# Editing a nanobody against an L7Ae family protein

The target was a ribosomal protein of the L7Ae family from Bacillota.

Target sequence: MPLSEIKETKNRTVGTKQTLKALQKGKAIKVFIALDAEKRVTDPVVALCKEKNVPVETVDTMAELGKSCGIAVGCACAAIIDPGKEV

Starting nanobody, numbered sequentially rather than by an antibody scheme: DVQLVESGGGLVQPGGSLRLSCAASGFTFSSKTMGWFRQAPGKEREFIGAIDIAIDLTYYAVSEKGRFTISRDNSKNTLYLQMNSLRPEDTAVYYCAAKKTRVVFTHGSSYFDYWGQGTLVTVSS

Here is the predicted structure of the unmutated complex.
Amino acid sequence: MPLSEIKETKNRTVGTKQTLKALQKGKAIKVFIALDAEKRVTDPVVALCKEKNVPVETVDTMAELGKSCGIAVGCACAAIIDPGKEV
Amino acid sequence: DVQLVESGGGLVQPGGSLRLSCAASGFTFSSKTMGWFRQAPGKEREFIGAIDIAIDLTYYAVSEKGRFTISRDNSKNTLYLQMNSLRPEDTAVYYCAAKKTRVVFTHGSSYFDYWGQGTLVTVSS
Repeated sequence: MPLSEIKETKNRTVGTKQTLKALQKGKAIKVFIALDAEKRVTDPVVALCKEKNVPVETVDTMAELGKSCGIAVGCACAAIIDPGKEV
Repeated sequence: DVQLVESGGGLVQPGGSLRLSCAASGFTFSSKTMGWFRQAPGKEREFIGAIDIAIDLTYYAVSEKGRFTISRDNSKNTLYLQMNSLRPEDTAVYYCAAKKTRVVFTHGSSYFDYWGQGTLVTVSS
């Protein structure tokens, strides 16, 4: 089920800045990007996911991703994080 | 009804080249993650590489050394695997696969939902 994973958890980042930080710290276990977001926003996220071997799911619109994260605005990037991974 | 049909397999001499095709139907080709796997006798299915067609992003198994290239033709709903510098250890049944979801950078066969029946590639002198 697309987006059910991020909708059903509180252990997540919402927005490009938080998502990049989680990726850099090795906390992100899955990332979501919206296809209607500007590529200059999403390309750095995808590149870091490739480097860190983190799965990326693409979503058609920022509106859809934002709704799944429980926010009133569109969202270009989000991630599921593993709070126990770093102990 | 999703169908994936591989073709282009056959006997080839070491050092040769072969291009495999995968004709896809039953889904919107331009919005799928598709990939190639192979399975030698007695071995587990091995990931070769995949493409997310919507964002034009290809990625390959870490063990891949640049001899294989994935491409596609959206007008023909066809995925390709170009194999160069073939070796006897490349002998295997080659499978085309597709995901229900658009998740990239996954390598395991369990992440792929639809499979072709395979095409045999034999590399022998």

All structures and binding effects described here were computed, not measured.

1. F105G removed a ring from the binder's CDR3 loop that lay against the target's helix residues Val46, Cys49 and Lys50 and its strand residue Val56. The edit was predicted to be deleterious, so the starting design remained the template. The mutant had no reliable pose, probably because this template relied on the ring to cover that largely nonpolar patch.

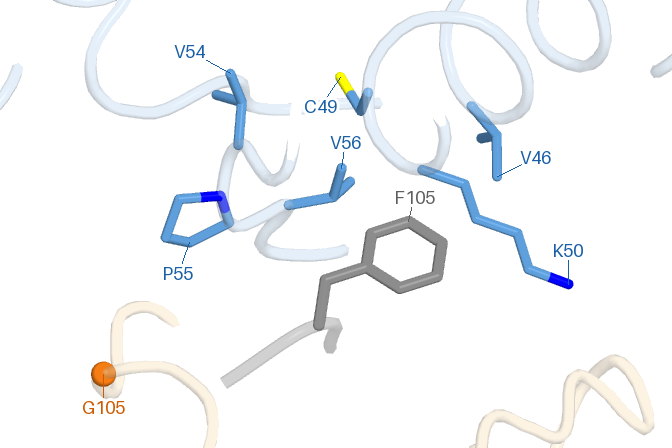
F105G on the earlier pose, with the old side chain gray, the new residue orange and target residues, including Val46, Cys49, Lys50 and Val56, blue. Only one of the repeated predictions is pictured each time, with dashes for its possible hydrogen bonds; the text goes by what most predictions agree on, which may be fewer bonds.

2. I55V/R102H/V104I changed three binder residues. Ile55 in CDR2 had touched target Thr58, Arg102 had paired backbones with that threonine and formed a salt bridge to target Asp60, and Val104 had met target Val56 through packing and a backbone hydrogen bond. The combination was predicted to be deleterious. No dependable pose emerged. Losing the salt bridge may have contributed, since histidine is shorter and mostly uncharged.

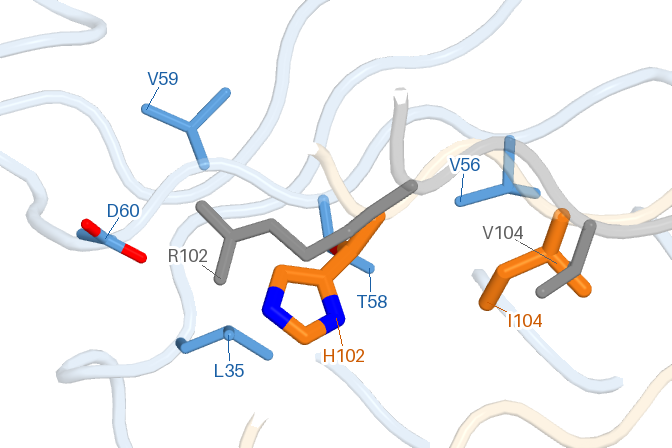
R102H and V104I near target Val56, Thr58 and Asp60.

3. V103D/V104F/F105E rewrote a CDR3 stretch in which Val103 touched target Glu57, Val104 paired with target Val56, and Phe105 covered the nonpolar patch. This mutant was predicted to be deleterious and could not be placed with confidence. An acid beside Glu57, another on a greasy surface and extra bulk between them were all plausible causes.

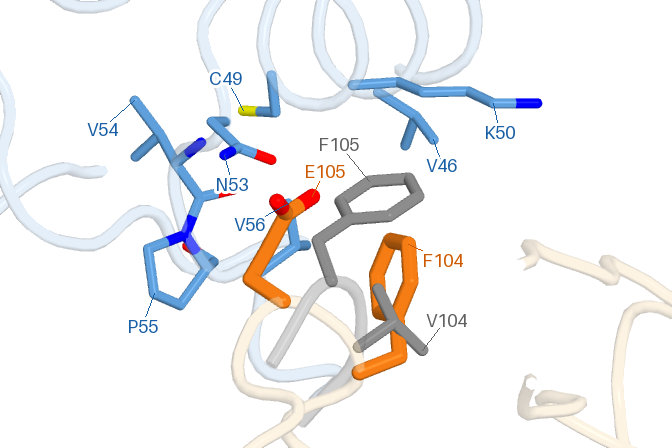
F105E and V104F on the earlier pose, near target Val46, Lys50 and Val56.

4. F105S put a small polar side chain where the binder's ring had met target Val46, Cys49, Lys50 and Val56. The predicted effect was deleterious, and the pose was uncertain. Serine presumably left the patch exposed, with nothing else in this template taking over.

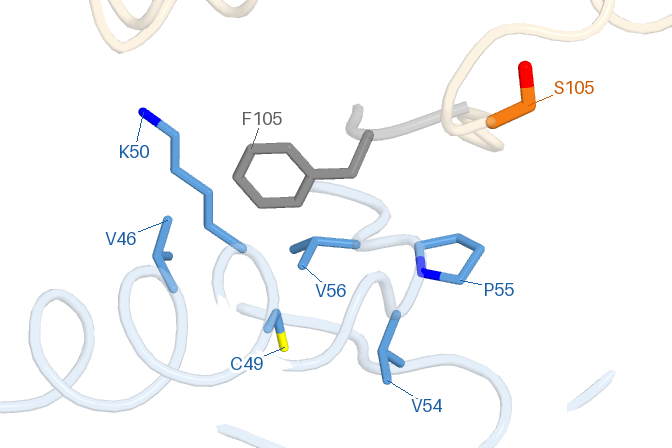
F105S on the earlier pose, facing target Val46, Cys49, Lys50 and Val56.

5. T58V/F105L/H107F replaced the same ring along with the binder's Thr58 and His107, which had only grazed target Lys50 and Asn53, respectively. Predicted to be beneficial, this mutant became the template. Leu105 kept the ring's partners, suggesting that an aliphatic side chain could serve there, while Val58 and Phe107 made no lasting contact. Binder Ala54 gained target Leu35, and binder Ile55 left target Thr58. No single edit could be credited.

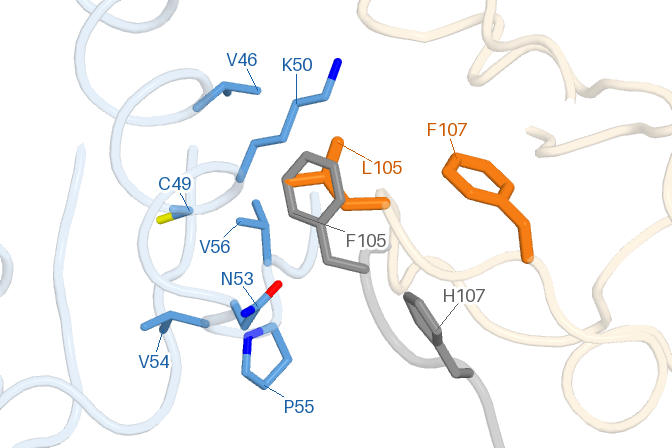
F105L and H107F near target Val46, Cys49, Lys50 and Asn53.

6. R102S shortened the binder arginine that bonded to the backbone of target Thr58 and paired with target Asp60. It was predicted to be strongly deleterious, and no convincing complex was found. Serine can make the same backbone bond, so the missing charge and reach were the likelier cause.

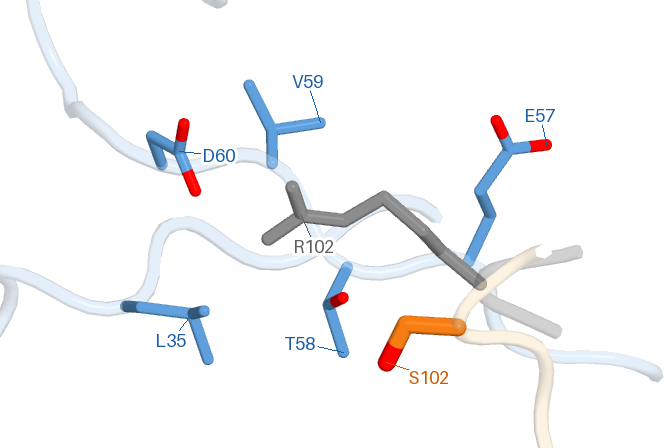
R102S on the earlier pose, beside target Thr58 and Asp60.

7. Y59F took the hydroxyl off a CDR2 tyrosine that rested against target Lys50. The edit was predicted to be deleterious. Phe59 only brushed the lysine, although binder Ile55 picked up target Val46. The hydroxyl may have helped hold the ring against the target.

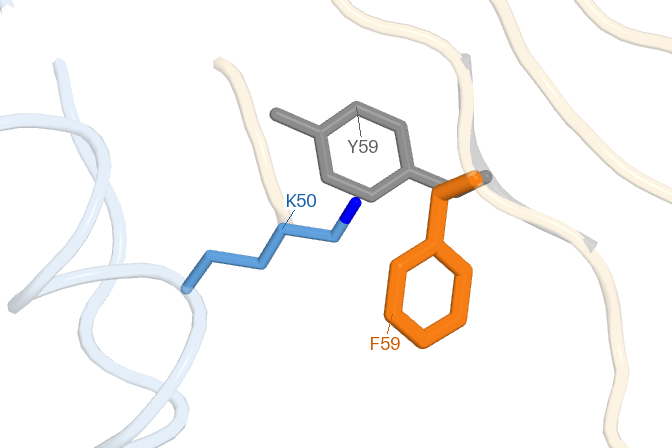
Y59F beside target Lys50, with the old binder laid onto the new pose.

8. L105A trimmed the binder leucine that covered target Val46, Cys49, Lys50 and Val56. A strongly deleterious effect was predicted, with no well-defined pose. A methyl group was probably too small to fill the space that leucine occupied in this arrangement of the loops.

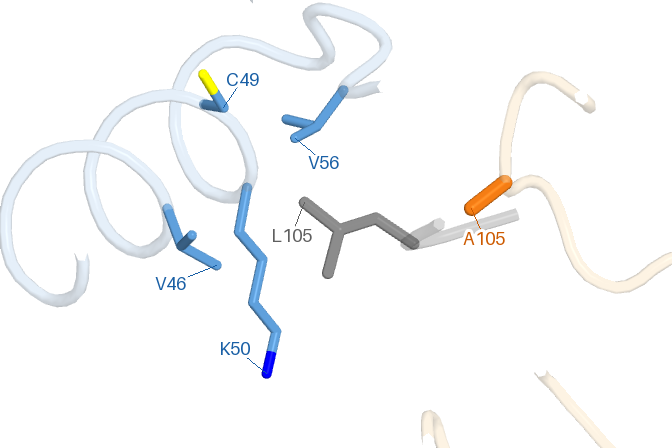
L105A on the earlier pose, facing target Val46, Cys49, Lys50 and Val56.

9. I55D/V104I altered binder Ile55, which in this template had a backbone hydrogen bond with target Lys39, and binder Val104, the partner of target Val56. The pair was predicted to be strongly deleterious, leaving no trustworthy contacts to inspect. A charge replacing a hydrophobic side chain, or crowding beside the paired backbones, could have been responsible.

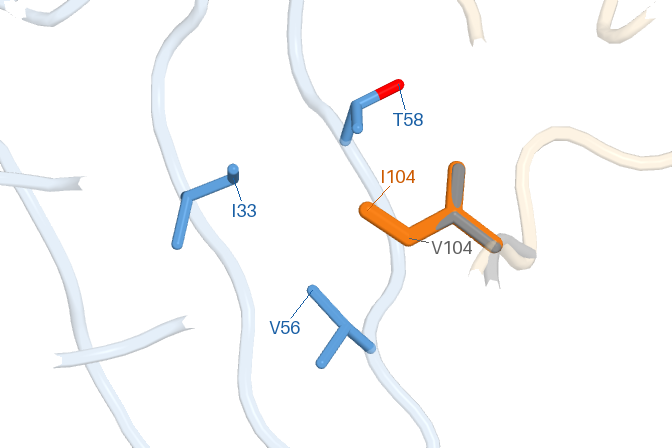
V104I near target Ile33, Val56 and Thr58.

10. L105G/T106E removed the binder leucine from target Val46, Cys49, Lys50 and Val56, and replaced a neighboring threonine that had no stable contact. The mutant was predicted to be beneficial and was carried forward. Gly105 just grazed target Pro55, and Glu106 found no steady partner. Binder Leu57 now lay against target Val46 and Lys50, binder Ile55 regained target Thr58, and binder Val104 lost its packing against target Val56 but kept the backbone bond. CDR2 thus appeared to take over the patch. Glycine had been unfavorable here in the starting design, so its effect probably depended on Glu106 or the edits already adopted.

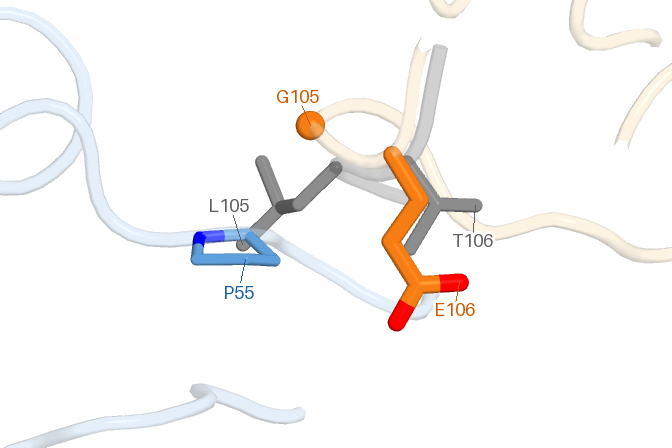
L105G and T106E near target Pro55, with the old binder laid onto the new pose.

11. D52N/I55W changed two CDR2 residues: Asp52, which hydrogen-bonded to target Thr58, and Ile55, which touched target Val46 and Thr58. Together the edits were predicted to be strongly deleterious. The binder could not be positioned reliably. Tryptophan may have been too large for the site, though its effect could not be separated from that of asparagine.

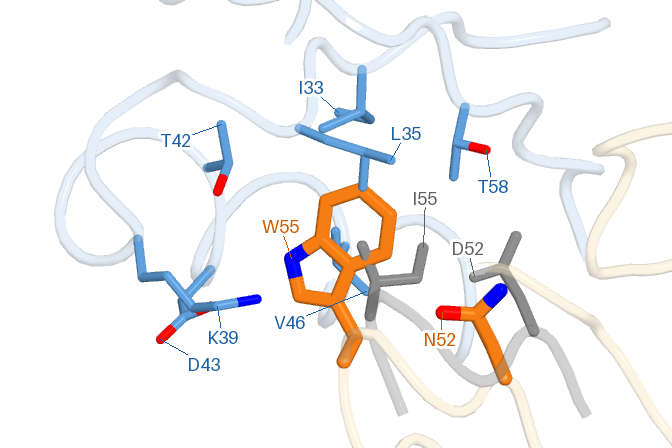
I55W and D52N near target Leu35, Lys39, Val46 and Thr58.

12. R102S was made again on the newer template, where the binder's arginine still engaged the backbone of target Thr58 and the charge of target Asp60. It was predicted to be strongly deleterious, with no credible pose. The rearranged interface apparently depended on the salt bridge too.

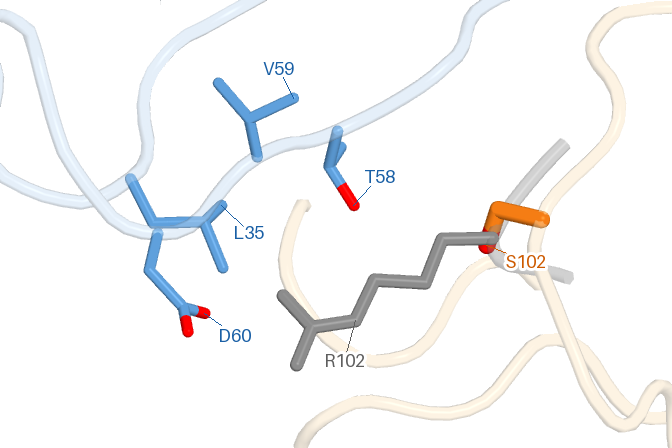
R102S on the earlier pose, near target Leu35, Thr58 and Asp60.

13. D52L exchanged the binder aspartate that hydrogen-bonded to target Thr58 for a nonpolar residue of similar shape. The edit was predicted to be beneficial and joined the template. Leu52 settled against target Val56 and Thr58, and binder Tyr59 gained contact with target Val54. Covering this face of the strand with hydrocarbon probably outweighed a hydrogen bond that required partly burying a charge.

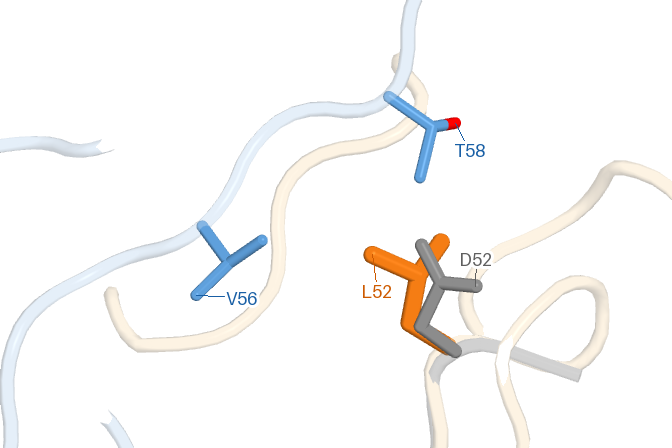
D52L beside target Val56 and Thr58.

14. V104K placed a long, charged side chain on the binder residue whose backbone paired with target Val56. The prediction was strongly deleterious, and the pose was unresolved. Valine favors an extended backbone, so lysine may have loosened the pairing or fitted poorly beside it.

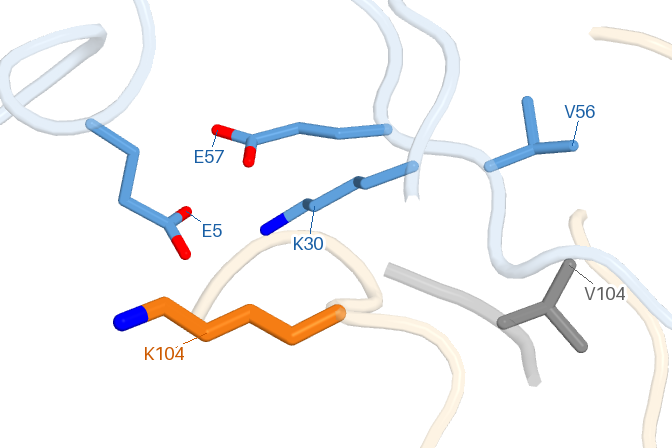
V104K on the earlier pose, near target Glu5, Lys30, Val56 and Glu57.

15. L52I/V104A moved the branch point of binder Leu52, which lay on target Val56 and Thr58, and shrank binder Val104, the backbone partner of that valine. This mutant was predicted to be strongly deleterious. Without a reliable pose, contacts could not explain the result, but both edits were nonpolar, hinting that shape mattered at one or both positions.

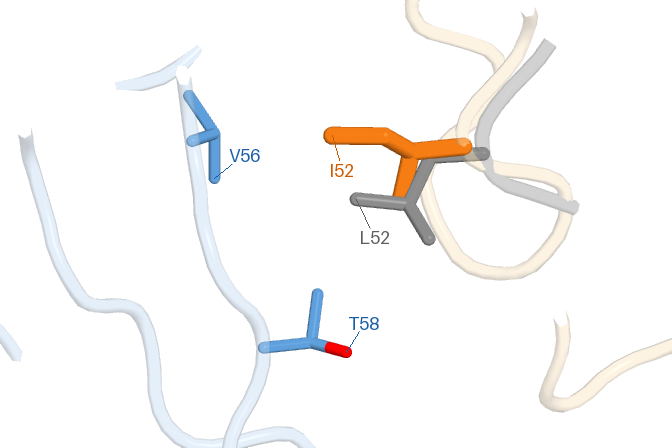
L52I beside target Val56 and Thr58.

16. S31L enlarged a serine in the binder's CDR1 that had no regular contact with the target. It was predicted to be beneficial and was kept. Leu31 only skimmed target Leu35. It may have added a little nonpolar cover, but so light a contact did not clearly explain the gain.

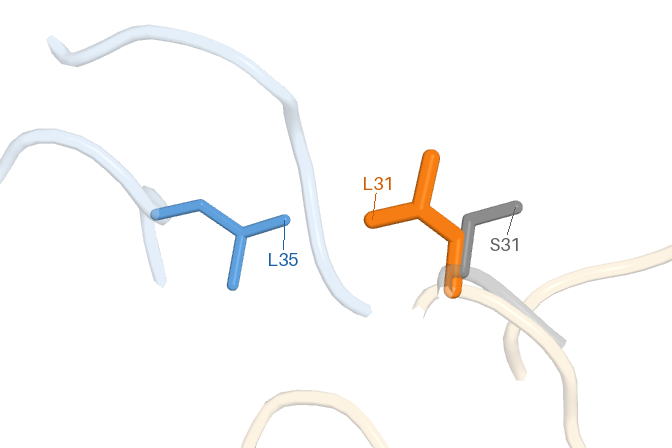
S31L beside target Leu35.

The best design carried S31L/D52L/T58V/F105G/T106E/H107F. It had a confidently modelled interface and was predicted to be far better than the start.

Final sequence: DVQLVESGGGLVQPGGSLRLSCAASGFTFSLKTMGWFRQAPGKEREFIGAILIAIDLVYYAVSEKGRFTISRDNSKNTLYLQMNSLRPEDTAVYYCAAKKTRVVGEFGSSYFDYWGQGTLVTVSS

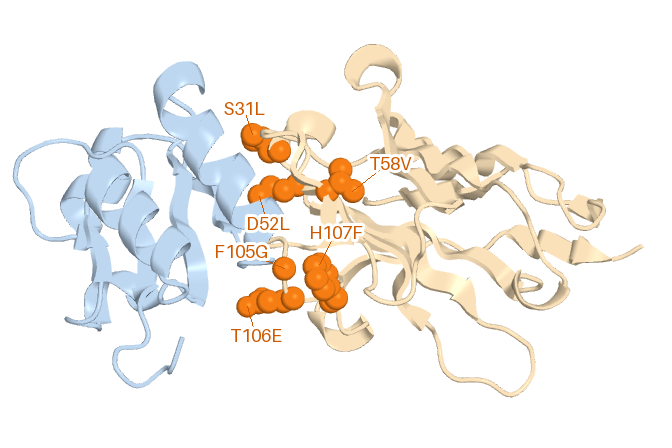
The final complex, with the target pale blue, the binder pale orange and side chains that differ from the start as orange spheres.

Against this target, the predictions favored a CDR3 that ran along the target's strand, with binder positions 102 and 104 making backbone bonds to target Thr58 and Val56. Arginine at 102 supplied the salt bridge to target Asp60, and binder Val103 lay against target Lys30 and Glu57. Valine was preferred at 104, although only lysine was tried there alone.

They also favored nonpolar cover across the target's strand and neighboring helix. In the best design this came from CDR2: Leu52 on target Val56 and Thr58, Ala54 on target Leu35, Ile55 on target Val46 and Thr58, and Leu57 on target Val46, Lys50 and Val56. Binder Tyr59 added packing and hydrogen bonds to the backbone of target Cys49 and Val54.

The changes to avoid in the binder were losing Arg102 or the Tyr59 hydroxyl, putting lysine at 104 and, less certainly, adding charge or great bulk at 55. Position 105 needed a sizable hydrophobic side chain while it covered the helix patch, and glycine was favored there only alongside Glu106, in designs where Leu57 covered the patch instead.